# Refining a nanobody against a Hyphomicrobiales protein

The target is a polyhydroxyalkanoic acid system family protein from Hyphomicrobiales, and the sequence may be just one domain of it.

Target sequence: MAQPIVVTVSHSLGAAEAQRRIARGLEKGKTELSAVFSAFEADWKANHADLRLVALHQQVTAGLDVFDDVVRVEVSLPWYLSALQDKIAGVLKRQSEKALQIGQG

Starting nanobody (VHH): QVQLVESGGGLVQAGGSLRLSCAASGFTLSGKLVYWYRQAPGKEREWVAAISGKGNQTRYADSVKGRFTISRDNAKNTVYLQMNSLKPEDTAVYYCNVVEPDQSSYDNSYWGQGTQVTVSA

Folding the sequences together gives this model.
Amino acid sequence: MAQPIVVTVSHSLGAAEAQRRIARGLEKGKTELSAVFSAFEADWKANHADLRLVALHQQVTAGLDVFDDVVRVEVSLPWYLSALQDKIAGVLKRQSEKALQIGQG
Amino acid sequence: QVQLVESGGGLVQAGGSLRLSCAASGFTLSGKLVYWYRQAPGKEREWVAAISGKGNQTRYADSVKGRFTISRDNAKNTVYLQMNSLKPEDTAVYYCNVVEPDQSSYDNSYWGQGTQVTVSA
Repeated sequence: MAQPIVVTVSHSLGAAEAQRRIARGLEKGKTELSAVFSAFEADWKANHADLRLVALHQQVTAGLDVFDDVVRVEVSLPWYLSALQDKIAGVLKRQSEKALQIGQG
Repeated sequence: QVQLVESGGGLVQAGGSLRLSCAASGFTLSGKLVYWYRQAPGKEREWVAAISGKGNQTRYADSVKGRFTISRDNAKNTVYLQMNSLKPEDTAVYYCNVVEPDQSSYDNSYWGQGTQVTVSA
């Protein structure tokens, strides 16, 4: 049984502010995300976003959940894309951290 | 060694109730996001419920909303899934999942071995 890629980013912003930042980052960061994904769409429902991604010409789906103290991204990869798991997880984590402005001095 | 152990599954008639437990050893659940998933034979794993680290935010899949309740007891290092008004389509192996934030690694997710829930018509 293949396990999904799960990425979490802790924060102290509260869900409303974190969601605003993630949504803004998704709109502004599409160019940077295109380094890994050739297409990227997000559909928000409350504190959850359904993400449709295309990597290596394959459609990948993901879910993003925003909580008061953490953002969680879950990505389900087809078995034939499992070699990209670490790269996809790394990109999603870095882009989420950037959007939440975590670690800025 | 870190472990998650699910328990509380079993056979129950439709309309019945079960409470599942997800107990952690080797690490602390307090402050960490916990998800429940389920997987029926021949089907993809599906998300069921989630609870925030403080326990003040809960989320549910539409298929279980109003019937299932996720909760946590940090003193017992355990998260629970109370399942009421069970239906045959709830039959599955139920798993819990905890992801620790790790700035140096992305392989920081813990999964249990699962507990079987079978709901007879």

The site lies on the target's strands and nearby loops, with a helix alongside. In the starting design, the binder's CDR1 and CDR2 gather around target F67, D65, D68 and R72. CDR3 reaches the strand bearing target V6 and T8 and the helix bearing A89 and K93. Numbering is sequential along each chain and follows no antibody scheme.

All structures and outcomes here come from computer prediction, not experiment. Each step makes substitutions in the incumbent, the leading design at that point, and is compared with it.

## Step 1: Y106Q

Binder Y106, in CDR3, lies against target A89, G90 and K93. Replacing it with glutamine is predicted to weaken binding greatly, and the model finds no reliable docking. A polar amide is probably a poor cover for a helix face that the aromatic ring shielded. The starting design remains the incumbent.

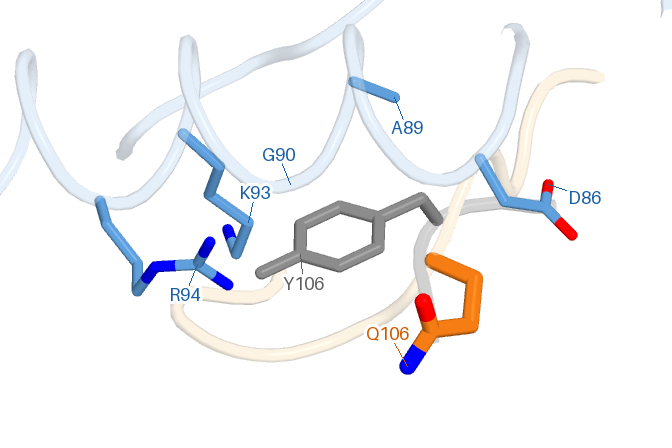
Y106Q overlaid on the earlier pose near target A89, G90 and K93, with the old side chain gray, the new one orange and target residues blue. Dashes in these pictures mark polar contacts in a single prediction; the text goes by what most predictions agree on, which may be fewer bonds.

## Step 2: E100Y

Binder E100, also in CDR3, only grazes target T8. Tyrosine here is expected to hurt badly, and is dropped. The complex can no longer be placed with confidence, which so faint a contact does not explain.

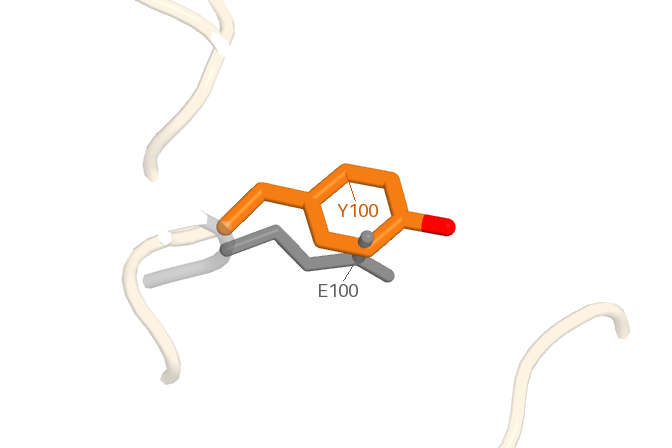
E100Y overlaid on the earlier pose, with no target residue close enough to draw.

## Step 3: K54R

Binder K54, in CDR2, has no consistent contact with the target, and arginine preserves its charge. The variant is predicted to bind far worse, with no dependable pose, and is set aside. The contacts offer no reason.

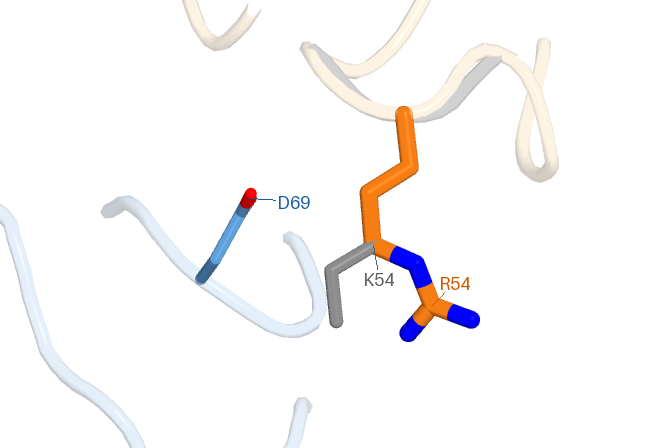
K54R overlaid on the earlier pose, with target D69.

## Step 4: K54V

The same noncontacting binder lysine now becomes valine, which is short and uncharged. Predicted binding again falls sharply and the docking is uncertain, so K54 stays. Since arginine fares poorly too, lost charge cannot account for both results.

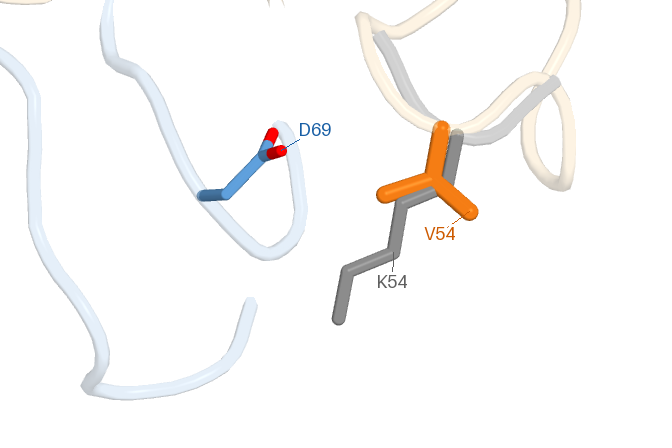
K54V overlaid on the earlier pose, with target D69.

## Step 5: D102S and Y106I

Both substitutions are in CDR3, where binder D102 brushes target K93 and Y106 covers target A89, G90 and K93. Together they are predicted to strengthen binding, and the pair enters the incumbent.

S102 makes no lasting contact, while I106 settles against target I5, Q85 and A89, between strand and helix. Binder S105 now meets target A89. Binder D107 gains a backbone-to-backbone hydrogen bond with target V6 and another bond to the backbone of T8. A compact hydrophobic side chain may let the loop lie closer to the strand, but neither substitution is tested alone, so the credit belongs to the pair.

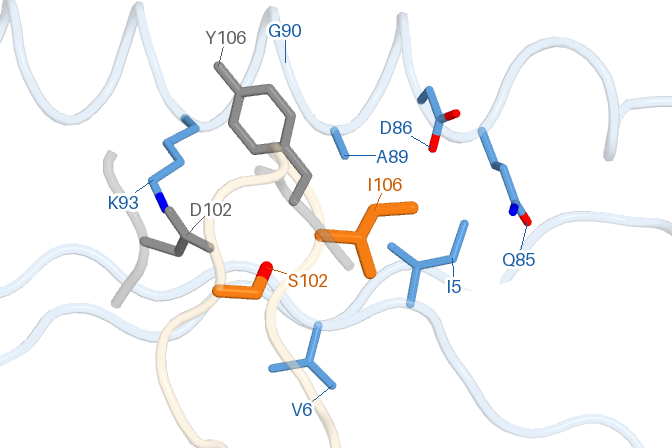
Y106I and D102S, with target I5, V6, Q85, A89 and K93.

## Step 6: N97L

Binder N97, at the base of CDR3, hydrogen-bonds to target R72. Leucine is expected to hurt severely and leaves no credible pose. It is similar in size but cannot accept a hydrogen bond, so it probably makes a poor neighbor for the charged arginine. N97 is retained.

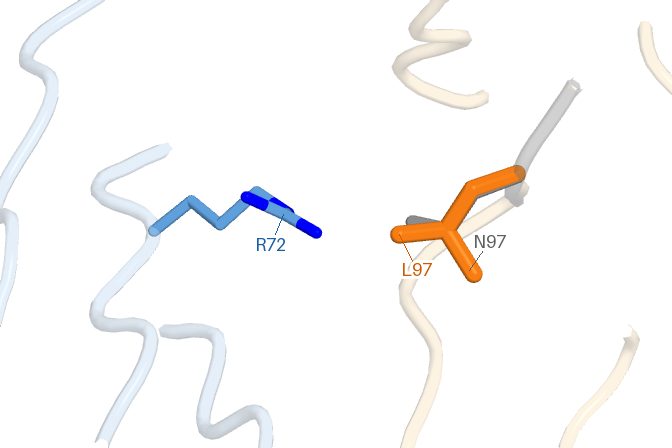
N97L overlaid on the earlier pose, with target R72.

## Step 7: S109Q

Binder S109, late in CDR3, makes only glancing contact with target Q3 and V6. With glutamine, the design is predicted to bind better and becomes the incumbent.

Q109 hydrogen-bonds to the backbone of target P4 and rests against V6, suggesting that the longer side chain spans a gap serine cannot. Binder S105 also picks up target K93, although binder D107 loses its bond to the T8 backbone and binder W111 loses contact with P4.

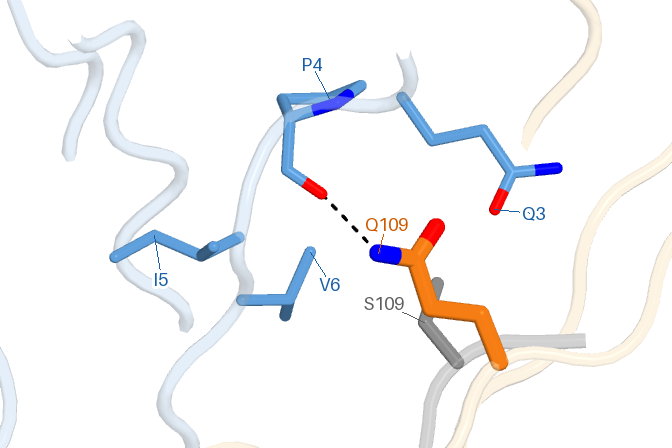
S109Q, with target Q3, P4, I5 and V6.

## Step 8: D107Y

Binder D107 pairs its backbone with that of target V6 and hydrogen-bonds to T8. A large loss of predicted binding follows the change to tyrosine, and no pose is trustworthy. The ring may be too bulky where the two backbones run so close. The incumbent keeps D107.

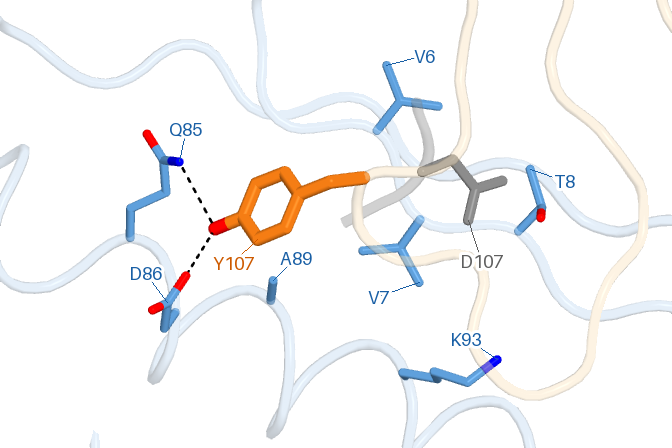
D107Y, with target V6, V7, T8 and K93.

## Step 9: Y35L and V99I

Binder Y35, in CDR1, hydrogen-bonds to target D65 and lies against F67 and R72. Binder V99, in CDR3, touches target V6. The double substitution is predicted to bind much worse, without a settled docking, and is discarded. Leucine cannot bond to D65, and isoleucine may crowd the strand, but their effects cannot be separated.

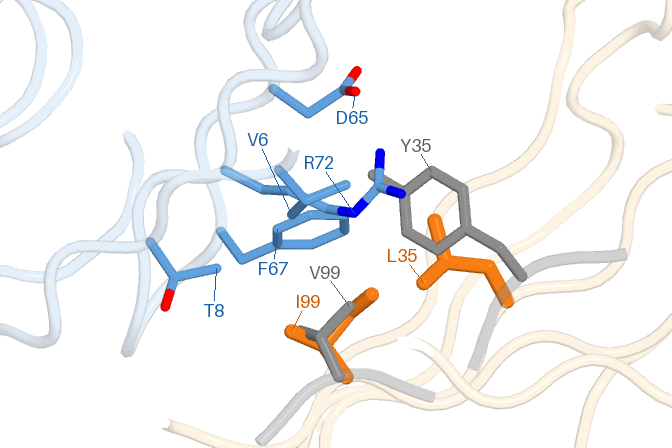
Y35L and V99I, with target V6, T8, D65, F67 and R72.

## Step 10: A50N

Binder A50, in CDR2, sits at the fringe of target F67. Asparagine is expected to help, and joins the incumbent.

N50 itself only skims target D65 and F67, but its neighbors rearrange. Binder Q57 gains a hydrogen bond to the backbone of target V66 while giving up side-on contact with D68. Binder R59 leaves target N47 and hydrogen-bonds to H48. The benefit therefore seems indirect, perhaps arising from a better-seated CDR2.

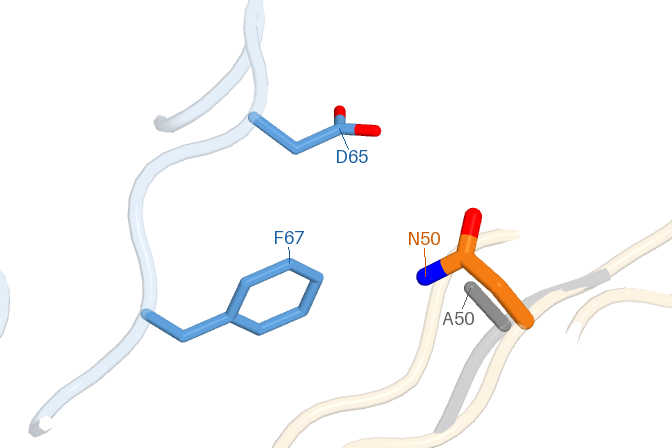
A50N, with target D65 and F67.

## Step 11: I106Y and D107S

In the incumbent, binder I106 contacts target I5, Q85, D86 and A89, while D107 bonds to the V6 backbone and both bonds to and leans on T8. Changing them to tyrosine and serine is predicted to weaken binding, so neither is kept.

Y106 retains those neighbors and adds hydrogen bonds to target Q85 and D86. S107 still holds target V6 and T8, but binder S105 loses target K93. The contacts do not readily explain the result, a reminder that extra hydrogen bonds need not improve a prediction.

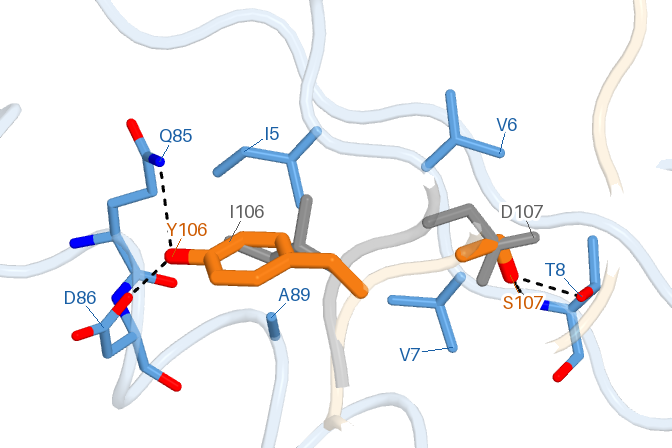
I106Y and D107S, with target I5, V6, T8, Q85, D86 and A89.

## Step 12: Q57G

Binder Q57, in CDR2, hydrogen-bonds to the backbone of target V66 and D68 and lies along F67. Glycine is expected to hurt, and the incumbent stands. G57 keeps just a trace of contact with F67, and the likely cost is the lost grip on the target's backbone.

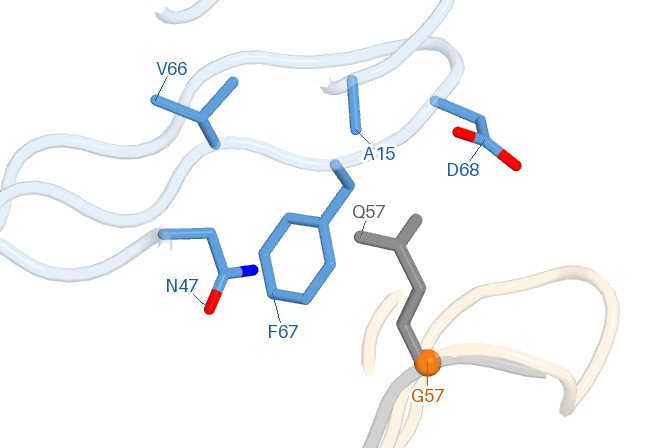
Q57G, with target V66, F67 and D68.

## Step 13: L33R

Binder L33, in CDR1, nestles among target F67, V70 and R72. The arginine variant is predicted to bind far worse and is not carried forward.

R33 trades those contacts for a salt bridge with target D69, and binder R59 forms one with D68. Meanwhile binder Y35 loses its bond to target D65, binder S52 leaves F67, and binder N56 loses its bond to D68. New charge pairs apparently cannot make up for a snug nonpolar fit and the contacts around it.

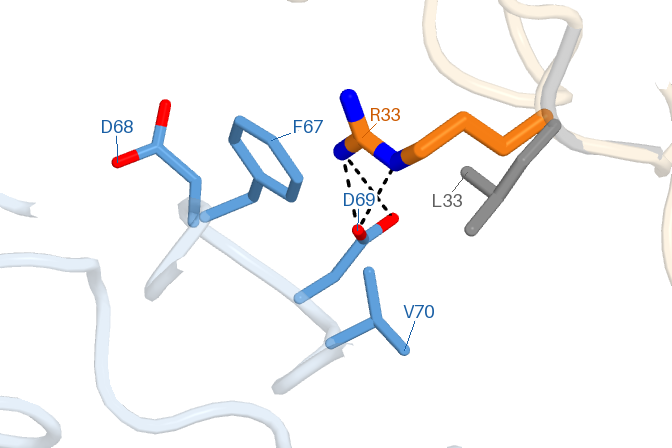
L33R, with the old binder overlaid on the new pose beside target F67, D68, D69 and V70.

## Step 14: N56G

Binder N56, in CDR2, hydrogen-bonds to target D68. Glycine leaves predicted binding essentially unchanged, and the incumbent keeps its asparagine. G56 has no persistent contact, so the bond seems dispensable, perhaps because water can replace it.

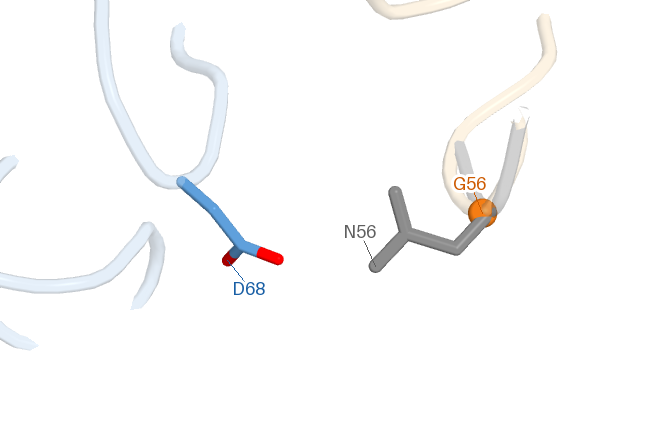
N56G, with target D68.

## Step 15: L33Y and R59T

Binder L33 touches target F67, V70 and R72. Binder R59, in CDR2, lies against and hydrogen-bonds to target H48, and forms a salt bridge with D65. Substituting both is expected to hurt greatly, and the pair is rejected.

Y33 turns to target D69 and V70, hydrogen-bonding to D69, while T59 merely touches F67. Binder R45 gains a salt bridge with target E74, but binder Y35 and Y37 lose their bonds to target D65 and E74. Stripping D65 of its partners is a plausible cause, though the blame cannot be assigned to either substitution alone.

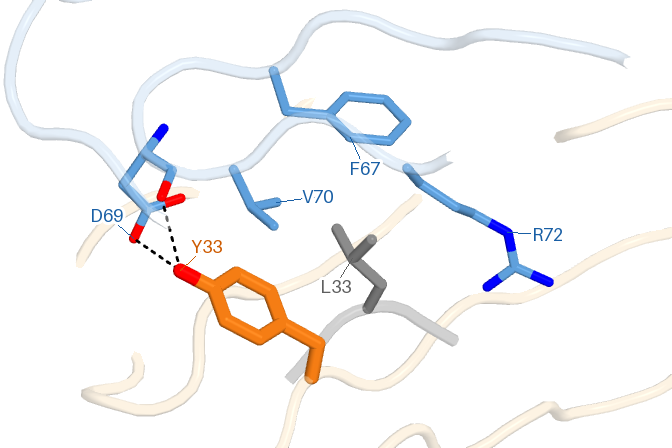
L33Y, with target F67, D69, V70 and R72.

## Step 16: I106M

Binder I106 sits among target I5, Q85, D86 and A89. Methionine, also hydrophobic but unbranched, is predicted to weaken binding, so isoleucine stays.

M106 keeps these contacts except for D86. Binder S105 loses target K93, which forms a salt bridge with binder D107 instead. The more flexible side chain may hold the loop less precisely.

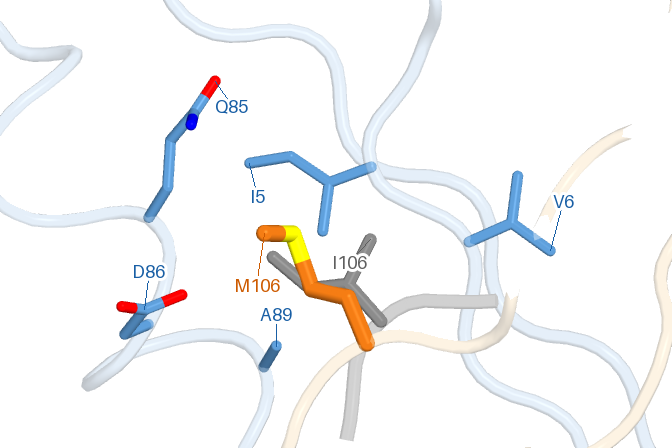
I106M, with target I5, Q85, D86 and A89.

## Step 17: Y35Q and I106K

Binder Y35 bonds to target D65 and lies against R72, while I106 occupies its niche by target I5, Q85, D86 and A89. This pair is predicted to bind much worse, leaving the incumbent in place.

The pose shifts. Q35 hydrogen-bonds to target R72 in place of D65, and K106 retains only a faint touch on D86. Binder L33 loses target V70, and binder Q57 its bond to the V66 backbone. Lysine probably resists burial in the niche, but either substitution could drive the shift.

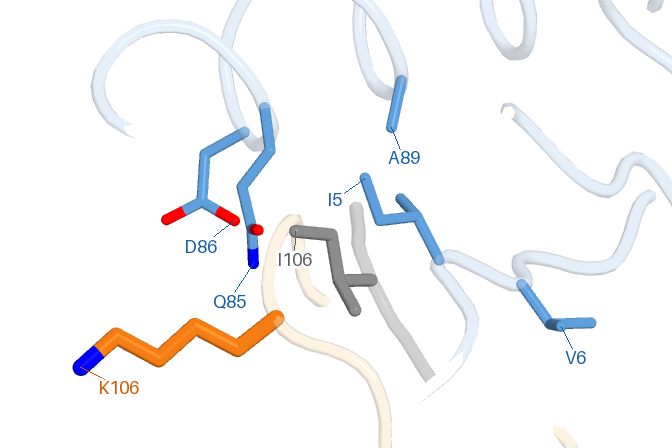
I106K, with target I5, Q85, D86 and A89.

## Step 18: I106L

Binder I106, still against target I5, Q85, D86 and A89, is exchanged for its isomer leucine. The change is expected to hurt and is not adopted.

Like methionine, L106 loses target D86, and target K93 again passes from binder S105 to D107. Hydrophobicity alone seems insufficient here. Isoleucine's branch close to the backbone may give the better fit.

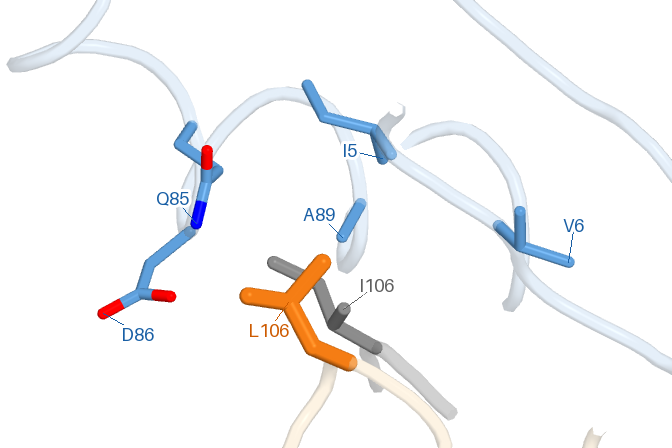
I106L, with target I5, Q85, D86 and A89.

## Step 19: S52H

Binder S52, in CDR2, rests against target F67. With histidine, the design is predicted to bind worse, so serine is kept.

H52 maintains that contact and adds a hydrogen bond to target D69, but binder Q57 loses its bond to the backbone of target V66. The larger ring may nudge CDR2 out of position.

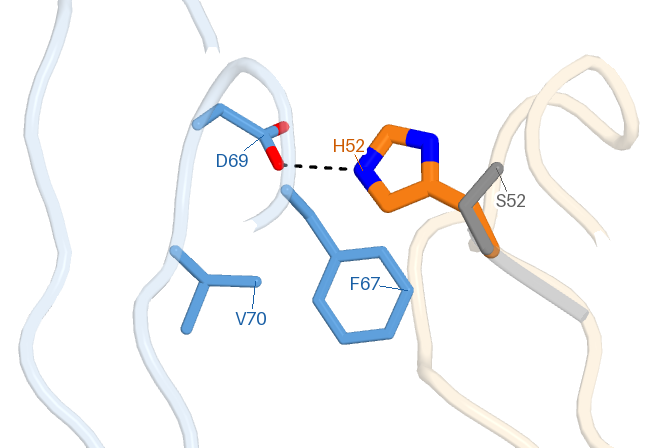
S52H, with target F67, D69 and V70.

## The resulting design

The best design is the incumbent from step 10, carrying A50N, D102S, Y106I and S109Q. It is predicted to bind far better than the start, with a confidently modelled interface.

Final nanobody: QVQLVESGGGLVQAGGSLRLSCAASGFTLSGKLVYWYRQAPGKEREWVANISGKGNQTRYADSVKGRFTISRDNAKNTVYLQMNSLKPEDTAVYYCNVVEPSQSSIDNQYWGQGTQVTVSA

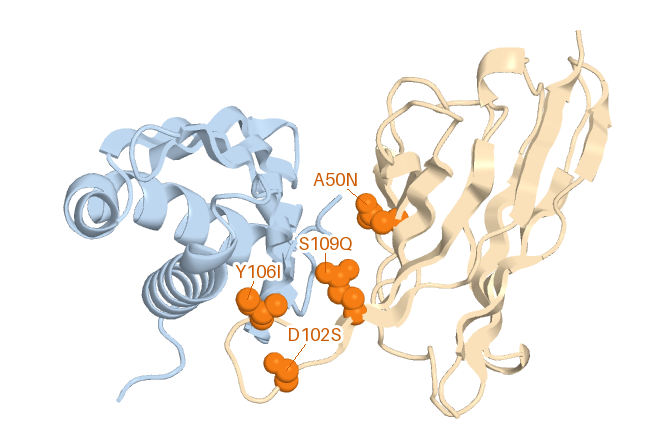
The final complex, with the target pale blue, the binder pale orange and side chains that differ from the start as orange spheres.

## What this target wants from a binder

Around target F67, V70 and R72, the predictions favor a nonpolar leucine at binder position 33 and a small residue at 52. Polar partners surround this patch. Binder Y35 and R59 engage target D65, Y37 bonds to target E74, and Q57 holds the backbone of target V66 and D68. Asparagine is preferred to alanine at binder position 50 and to leucine at 97, while the N56 side chain appears optional.

Between the target's first strand and the helix, the predictions favor isoleucine at binder position 106, even over leucine or methionine. They also favor a compact polar residue at 107, whose backbone pairs with target V6, and a glutamine at 109 that reaches the P4 backbone.

The predictions discourage polar or charged replacements at binder position 106 and added bulk at 33, 52 or 107. Every variant that gains a bond to target D69 gives up other contacts and is predicted to bind worse. Binder K54 and E100 are also best left alone, since the substitutions tried there are costly in the model despite little or no direct contact.